# Side-chain changes in a nanobody designed against a DUF952 protein

The starting design was a nanobody (VHH) of 122 residues, modelled against a DUF952 domain-containing protein from Paracholeplasma. All structures and binding effects described here came from computation, not laboratory measurement.

Target sequence: MIIVNMPMALIDEQPLGISLLENNPFIHASTPELFHRVLPKLIDKTDLAIILIDETKLDSVVKYEDKNNNQLFYPHIYGPINRAAIVSIHPFVVKDGQWIPPERIASDFEF

Starting design: QVQLQESGGGLVQAGGSLRLSCAASGTILRFSVMGWYRQAPGKERELVASITSGGIALYADSVKGRFTISRDNAKNTVYLQMNSLKPEDTAVYYCAVTNWSSNINGPSTTYWGQGTQVTVSS

Predicted complex (target, then binder):
């Protein structure tokens, strides 16, 4: 399972994520194990969605890459996200400066 | 600029229903997101529900199954049907519209209504 955060306004795109690809060859993703490292970049943003993806159902190529040379390999989706690969979409909710994970998936994340 | 006019708040018994409406005037862009937020005394404003221009709705877990958001793009109006109301739903409810430019990588602007009080008595 991999995780994409994007503006809420984009979640009804067909194909999903096409606007993000206008300025980047891939869509940034994370994993439940690495998500805590991405949180500081997301906490101050409004109107975000969190999208859970089964990467085995993605039509687009996924590459795990270490762009920062720190031995942390993040999934990068080289193309749009087909709807069949989407497990679920949730609002990205922050309360008191802390991310509130959706109840259904809260146990999948490590902090 | 976008102006928002909210209506439909009030006092209701637990288990009851209310319907909130919010009419938006001004420039509403194609990638707009309309939504409802609430703020109880001593708490931060929190998302209740939001809806895209294409009609995709997302809900906070605390209201899922009880609240329904809907949107009339022709009238630039968003609605919140609140059923099975609980005392913990008591708050000021704010309508919000977030406009994204035609370039989604450009700036976004969020406009807020004045708020409407919802009070749920036990």
């Amino acid at each position: 399972m991999i995780i994409v955060n994007m503006p809420m306004a984009l979640i009804d795109e067909q194909p999903l994520g096409i606007s993000l690809l206008e300025n980047n060859p891939f869509i940034h993703a994370s994993t439940p194990e690495l998500f805590h490292r991405v949180l500081p970049k997301l906490i101050d943003k409004t109107d975000l969605a969190i999208i859970l993806i089964d990467e085995t159902k993605l039509d687009s190529v996924v590459k795990y890459e270490d762009k920062n040379n720190n031995q942390l390999f993040y999934p990068h989706i080289y193309g749009p996200i087909n709807r069949a690969a989407i497990v679920s979409i949730h609002p990205f909710v922050v309360k008191d400066g802390q991310w509130i994970p959706p109840e259904r998936i809260a146990s999948d994340f490590e902090f | 600029q976008v102006q928002l006019q909210e209506s439909g708040g009030g006092l209701v018994q637990a288990g009851g229903s209310l319907r909130l409406s919010c009419a938006a005037s001004g420039t509403i862009l194609r990638f707009s997101v309309m939504g409802w937020y609430r703020q109880a005394p001593g708490k931060e404003r929190e998302l209740v529900a939001s809806i895209t221009s294409g009609g995709i709705a997302l809900y906070a877990d605390s209201v899922k199954g009880r609240f329904t958001i809907s949107r009339d793009n022709a009238k630039n109006t968003v609605y919140l049907q609140m059923n099975s109301l609980k005392p913990e739903d008591t708050a000021v409810y704010y309508c919000a519209v977030t406009n994204w430019s035609s370039n989604i990588n450009g700036p976004s602007t969020t406009y807020w209504g004045q708020g409407t009080q919802v009070t749920v008595s036990s």

Residues are numbered sequentially along each chain, without an antibody numbering scheme. The binder's CDR2 covered the target's Met8, Ile11 and Asp12, with Leu58 also reaching the strand at Ile89 to Pro91. Val33 of CDR1 rested on target Met8 and Ala9, while Trp100 and Ile104 of CDR3 met target Pro7, Ala9 and Leu10. Binder Tyr37 and Thr98 hydrogen-bonded to target Asp47. Each variant was made from the best design so far, called the template, and compared with it.

Variant 1. As a variant of the template, p.Leu58Trp was predicted to be a weaker binder. Leu58, in CDR2, had packed against the target's Met8, Ile11, Ile89, His90 and Pro91. With tryptophan, the complex could not be modelled reliably. The rigid indole was probably too large for this mostly hydrophobic site.

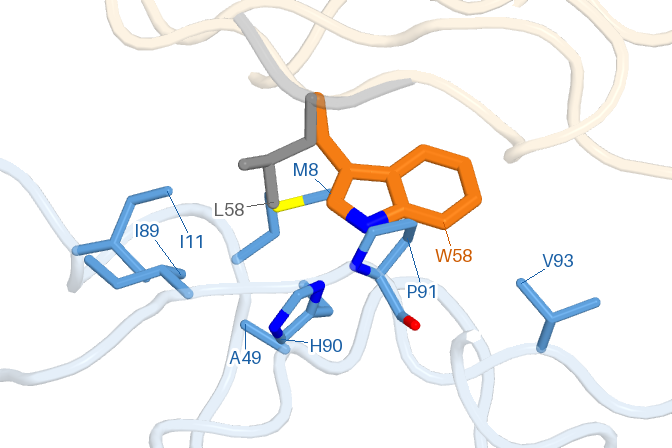
The change p.Leu58Trp, overlaid on the earlier pose near target Met8, Ile11 and Pro91, with the old side chain gray, the new one orange and target residues blue. The close-ups each come from a single predicted structure, whose polar contacts are dashed; the discussion ignores those that don't recur across predictions.

Variant 2. For p.Val33Arg, the affinity forecast went down. Val33 had lain against target Met8 and Ala9, whereas arginine gave no dependable placement. A long, charged side chain may have been hard to accommodate against these nonpolar residues.

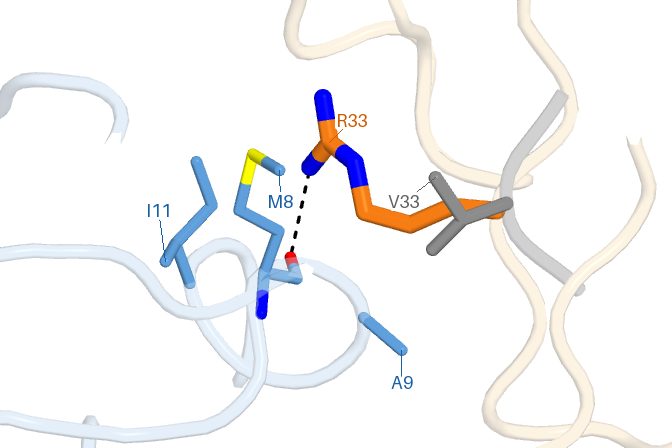
The change p.Val33Arg beside target Met8, Ala9 and Ile11.

Variant 3. Under p.Leu58Ala, predicted binding was worse, and the binding arrangement became uncertain. A single methyl group presumably could not span the gap from target Met8 and Ile11 to Pro91 as leucine had.

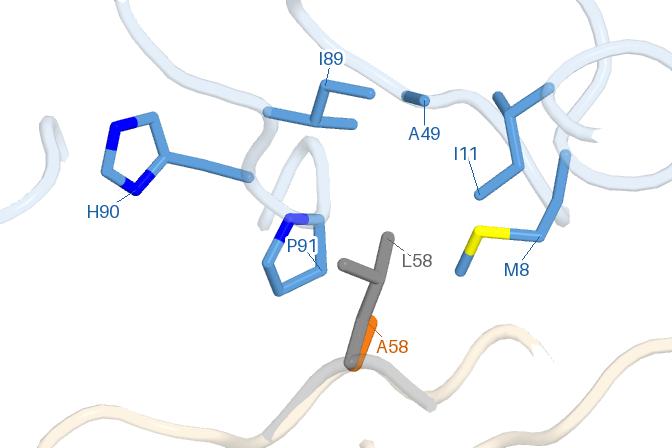
The change p.Leu58Ala, overlaid on the earlier pose near target Met8, Ile11 and Pro91.

Variant 4. Put simply, p.Phe31Met with p.Ile56Trp was expected to make the binder stick less tightly. Phe31 of CDR1 had only grazed target Ala9, while Ile56 of CDR2 had packed on target Ile11 and Asp12. No trustworthy complex emerged. Crowding by tryptophan was plausible, but the two effects could not be separated.

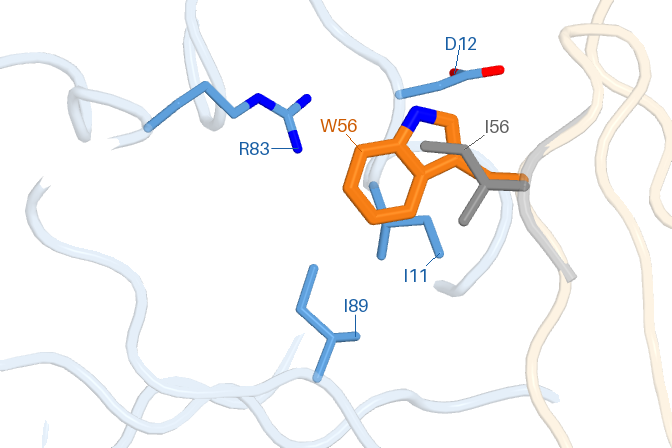
The change p.Ile56Trp near target Ile11, Asp12, Arg83 and Ile89.

Variant 5. The p.Leu58Ile variant was a weaker binder in the prediction, and its position on the target was unresolved. Isoleucine matches leucine in size and hydrophobicity but branches closer to the backbone. With larger, smaller and isomeric replacements all faring worse, the site between target Met8 and Pro91 appeared to select for shape.

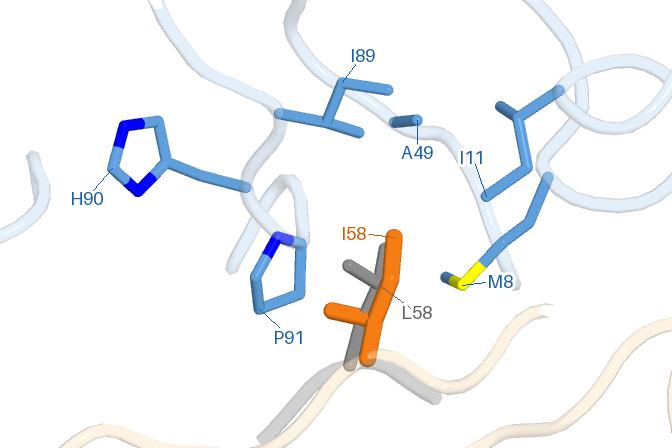
The change p.Leu58Ile among target Met8, Ile11, Ile89 and Pro91.

Variant 6. With p.Thr52Arg, computed affinity fell. Thr52, in CDR2, had both packed on target Met8 and Ile11 and hydrogen-bonded to Asp12. Arginine left the docking in doubt. Although its charge complements aspartate, it probably could not fit where the compact threonine had served both roles.

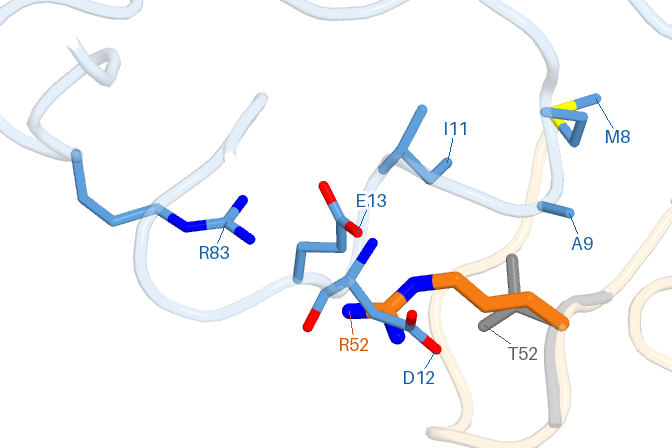
The change p.Thr52Arg, overlaid on the earlier pose near target Met8, Ile11 and Asp12.

Variant 7. Under p.Val33Thr, predicted binding was better. Threonine kept valine's packing on target Met8 and Ala9 and added a hydrogen bond to Asp47, while binder Tyr37 and Thr98 lost theirs to that residue. Exchanging a methyl for a hydroxyl preserves the shape, which likely suited this boundary between nonpolar and acidic surface. This variant became the template.

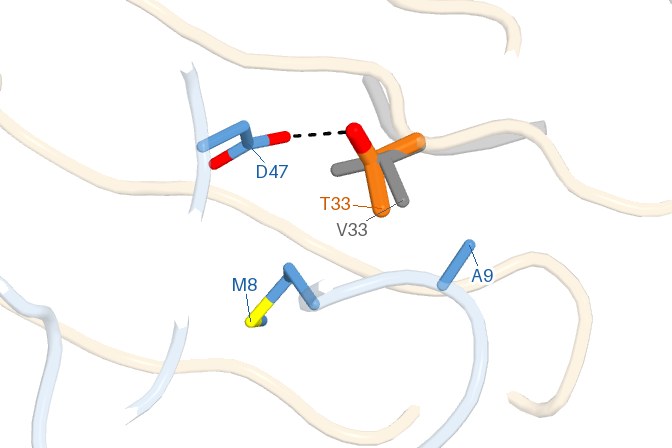
The change p.Val33Thr beside target Met8, Ala9 and Asp47.

Variant 8. In short, p.Gly54Asn was predicted to make the binder hold on far less tightly. The backbone of Gly54, in CDR2, had hydrogen-bonded to target Asp12. Asparagine yielded no credible complex and may have disturbed that bond, although the contacts did not establish a cause.

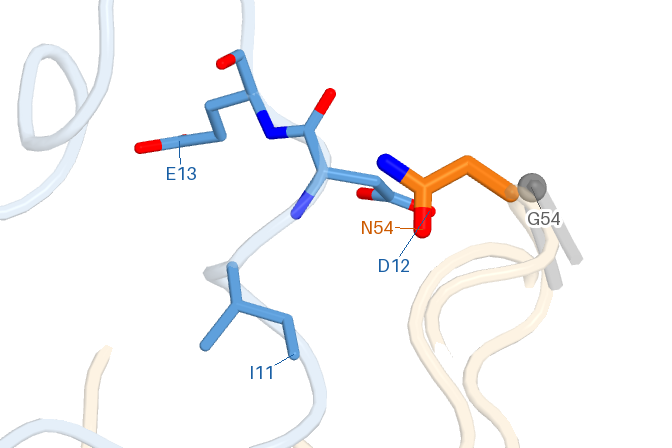
The change p.Gly54Asn, overlaid on the earlier pose near target Ile11, Asp12 and Glu13.

Variant 9. Relative to the template, p.Thr33Phe was modelled as a weaker binder. The ring packed on target Met8, Ala9 and Asp47 but could not supply threonine's hydrogen bond. Binder Ser50 lost its contacts with target Met8 and Asp47, and Leu58 lost target His90. New contacts, from binder Ile104 to target Leu10 and binder Ser108 to target Asp47, evidently did not compensate. Like arginine, phenylalanine seemed too large here.

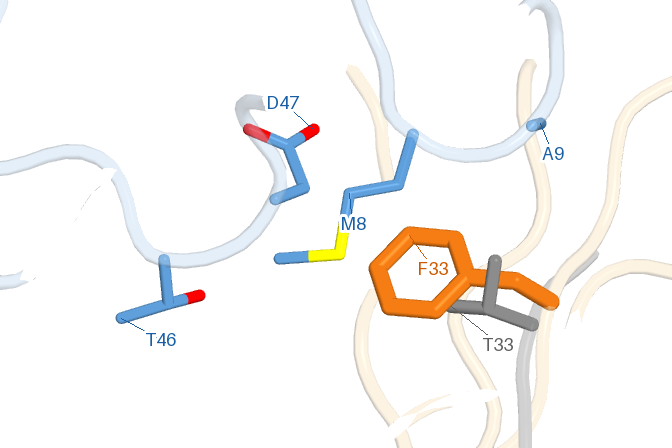
The change p.Thr33Phe beside target Met8, Ala9, Thr46 and Asp47.

Variant 10. For p.Ser53Arg, the affinity forecast went up. Both serine and arginine at this CDR2 position only brushed target Asp12, so no new contact explained the gain. Longer-range attraction to the acidic surface was one possibility. The change was carried forward.

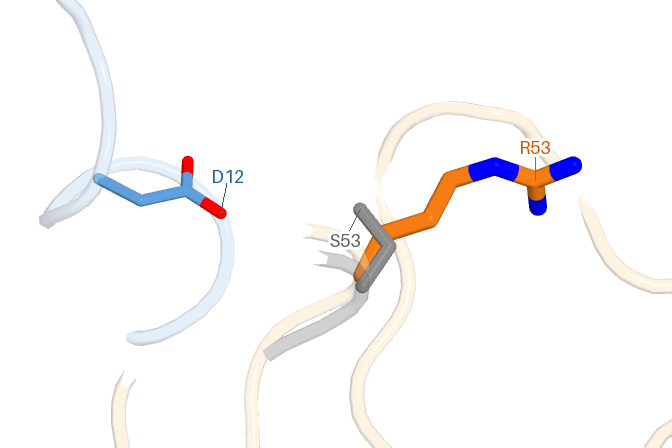
The change p.Ser53Arg near target Asp12.

Variant 11. Under p.Asn99Gln, computed binding improved. Neither amide at this CDR3 position touched the target consistently, and binder Trp100 lost some packing on target Leu48. The contacts therefore left the improvement unexplained. Gln99 joined the template.

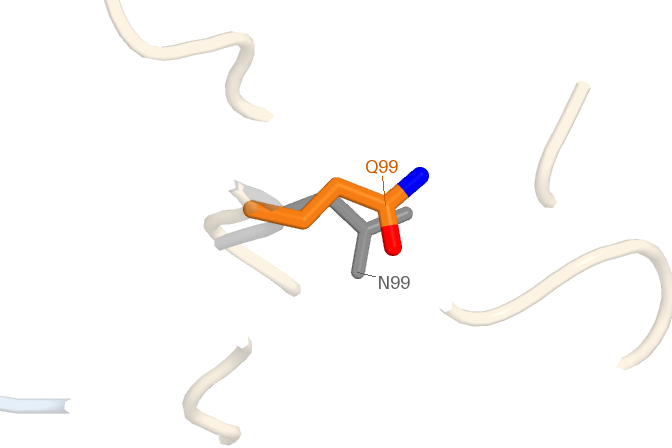
The change p.Asn99Gln, with no target residue close enough to be drawn.

Variant 12. Together, p.Ser32Arg and p.Gly54Pro were expected to loosen the binder's grip greatly. Ser32 of CDR1 had scarcely reached target Ala9, and Gly54 had bonded to target Asp12 through its backbone. The pair could not be placed with confidence. Proline restricts the backbone and lacks an amide hydrogen, making it a reasonable suspect, but neither change was tested alone.

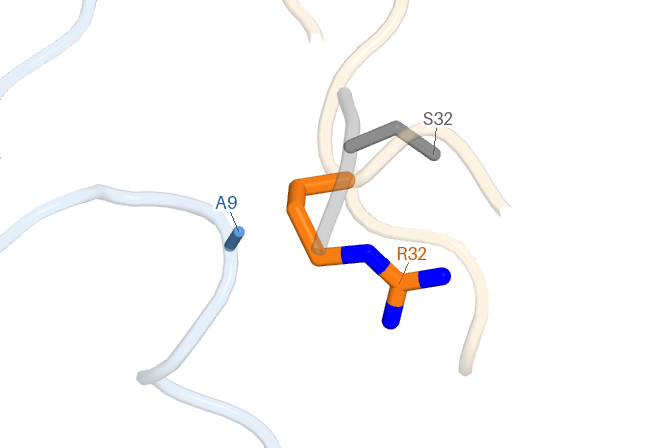
The change p.Ser32Arg, overlaid on the earlier pose near target Ala9.

Variant 13. The p.Ala57Leu variant was predicted to be a much weaker binder. Ala57 had made no lasting target contact, yet leucine left the complex poorly defined. Extra bulk may have displaced its CDR2 neighbours, Ile56 and Leu58, which did pack on the target.

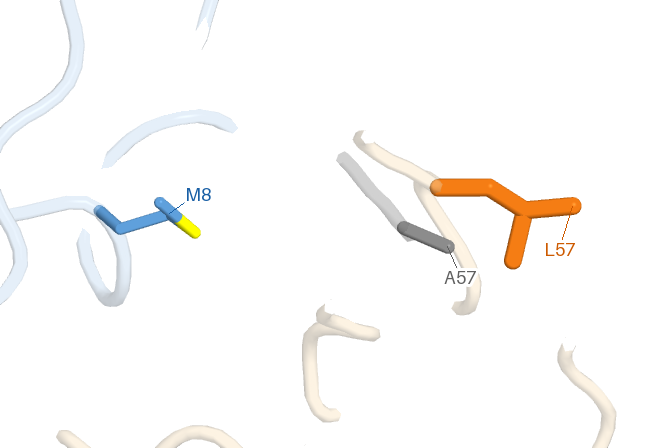
The change p.Ala57Leu near target Met8.

Variant 14. With p.Phe31Ser, computed affinity dropped sharply. In the current template, Phe31 packed on target Leu10 and Ser19, whereas serine only skimmed Ala9 and Leu10. Binder Ile104 also shifted from target Leu10 to Met6. Losing both hydrophobic partners of Leu10 probably accounted for much of the decline.

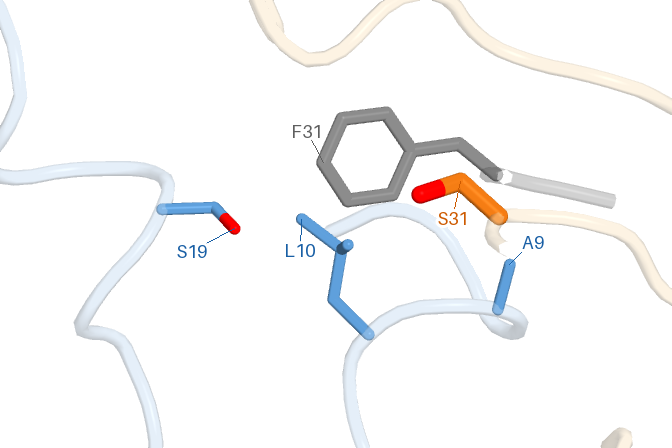
The change p.Phe31Ser near target Ala9, Leu10 and Ser19.

Variant 15. Under p.Ala57Val, predicted binding was far worse. Unlike alanine, valine lightly touched target Met8, and binder Ile104 gained packing on target Leu20. Neither contact explained the loss, but the similar result with leucine suggested that position 57 tolerated little added bulk.

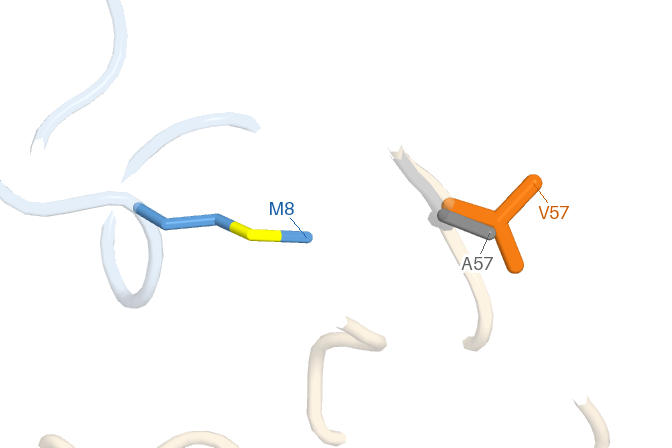
The change p.Ala57Val near target Met8.

Variant 16. Put simply, p.Trp100Tyr was expected to leave the binder sticking about as before. Tryptophan had covered target Pro7 and Ala9, while tyrosine kept only Pro7, and binder Asp61 gained packing on target Glu103. A smaller aromatic ring apparently sufficed at this CDR3 position, but the template retained Trp100.

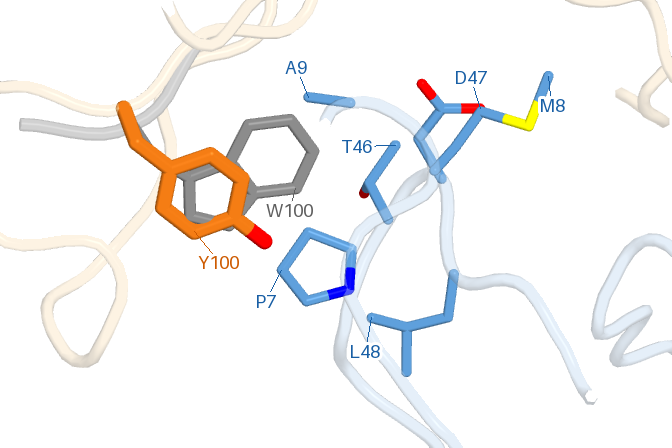
The change p.Trp100Tyr near target Pro7, Ala9 and Asp47.

Variant 17. The variant combining p.Gly54Arg and p.Ser108Asn was predicted to be a stronger binder. Arg54 kept glycine's backbone hydrogen bond to target Asp12, packed on that residue and hydrogen-bonded to target Gln14. Binder Arg53 gained its own backbone bond to Asp12. In CDR3, Ser108 had made marginal contact with target Thr46, whereas Asn108 hydrogen-bonded to both its side chain and backbone. Glycine was thus not essential at position 54, and arginine's reach and charge may have suited this acidic loop. Both changes were kept, though neither could be credited alone.

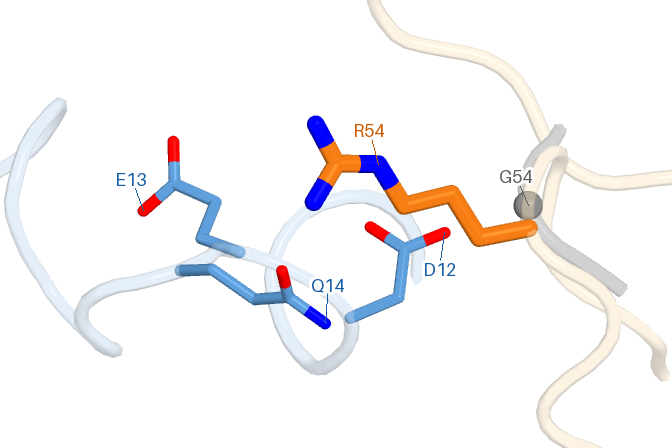
The change p.Gly54Arg beside target Asp12, Glu13 and Gln14.

This last variant was the best overall, carrying p.Val33Thr, p.Ser53Arg, p.Gly54Arg, p.Asn99Gln and p.Ser108Asn. Its interface was modelled with confidence, and it was predicted to bind far better than the starting design.

Final design: QVQLQESGGGLVQAGGSLRLSCAASGTILRFSTMGWYRQAPGKERELVASITRRGIALYADSVKGRFTISRDNAKNTVYLQMNSLKPEDTAVYYCAVTQWSSNINGPNTTYWGQGTQVTVSS

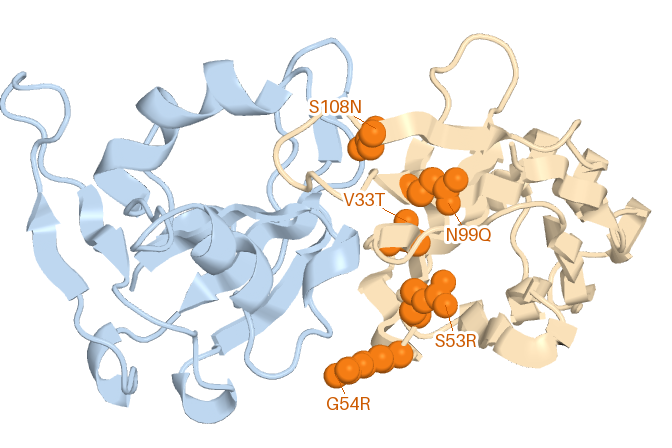
The final complex, with the target pale blue, the binder pale orange and side chains that differ from the start shown as orange spheres.

For this target, the predictions favored closely fitted hydrophobic packing bordered by hydrogen bonds. The target's Met8, Ile11 and Ile89 to Pro91 were best met by leucine at binder position 58, with Ile56 alongside. Target Leu10 was well served by Phe31 and Ile104, and target Pro7 by an aromatic ring at position 100, either tryptophan or tyrosine.

Among polar contacts, the predictions favored compact threonines at binder positions 33 and 52, which packed while bonding to target Asp47 and Asp12, respectively. Arginine suited position 53. The best design also paired Arg54, facing target Asp12 and Gln14, with Asn108, facing target Thr46, and carried Gln99 for reasons that remained unclear.

The predictions disfavored long or bulky side chains at binder positions 33 and 52, added bulk at 57, serine at 31, asparagine at 54 and every tested replacement of Leu58. Positive charge near the target's aspartates appeared useful only where there was room for it.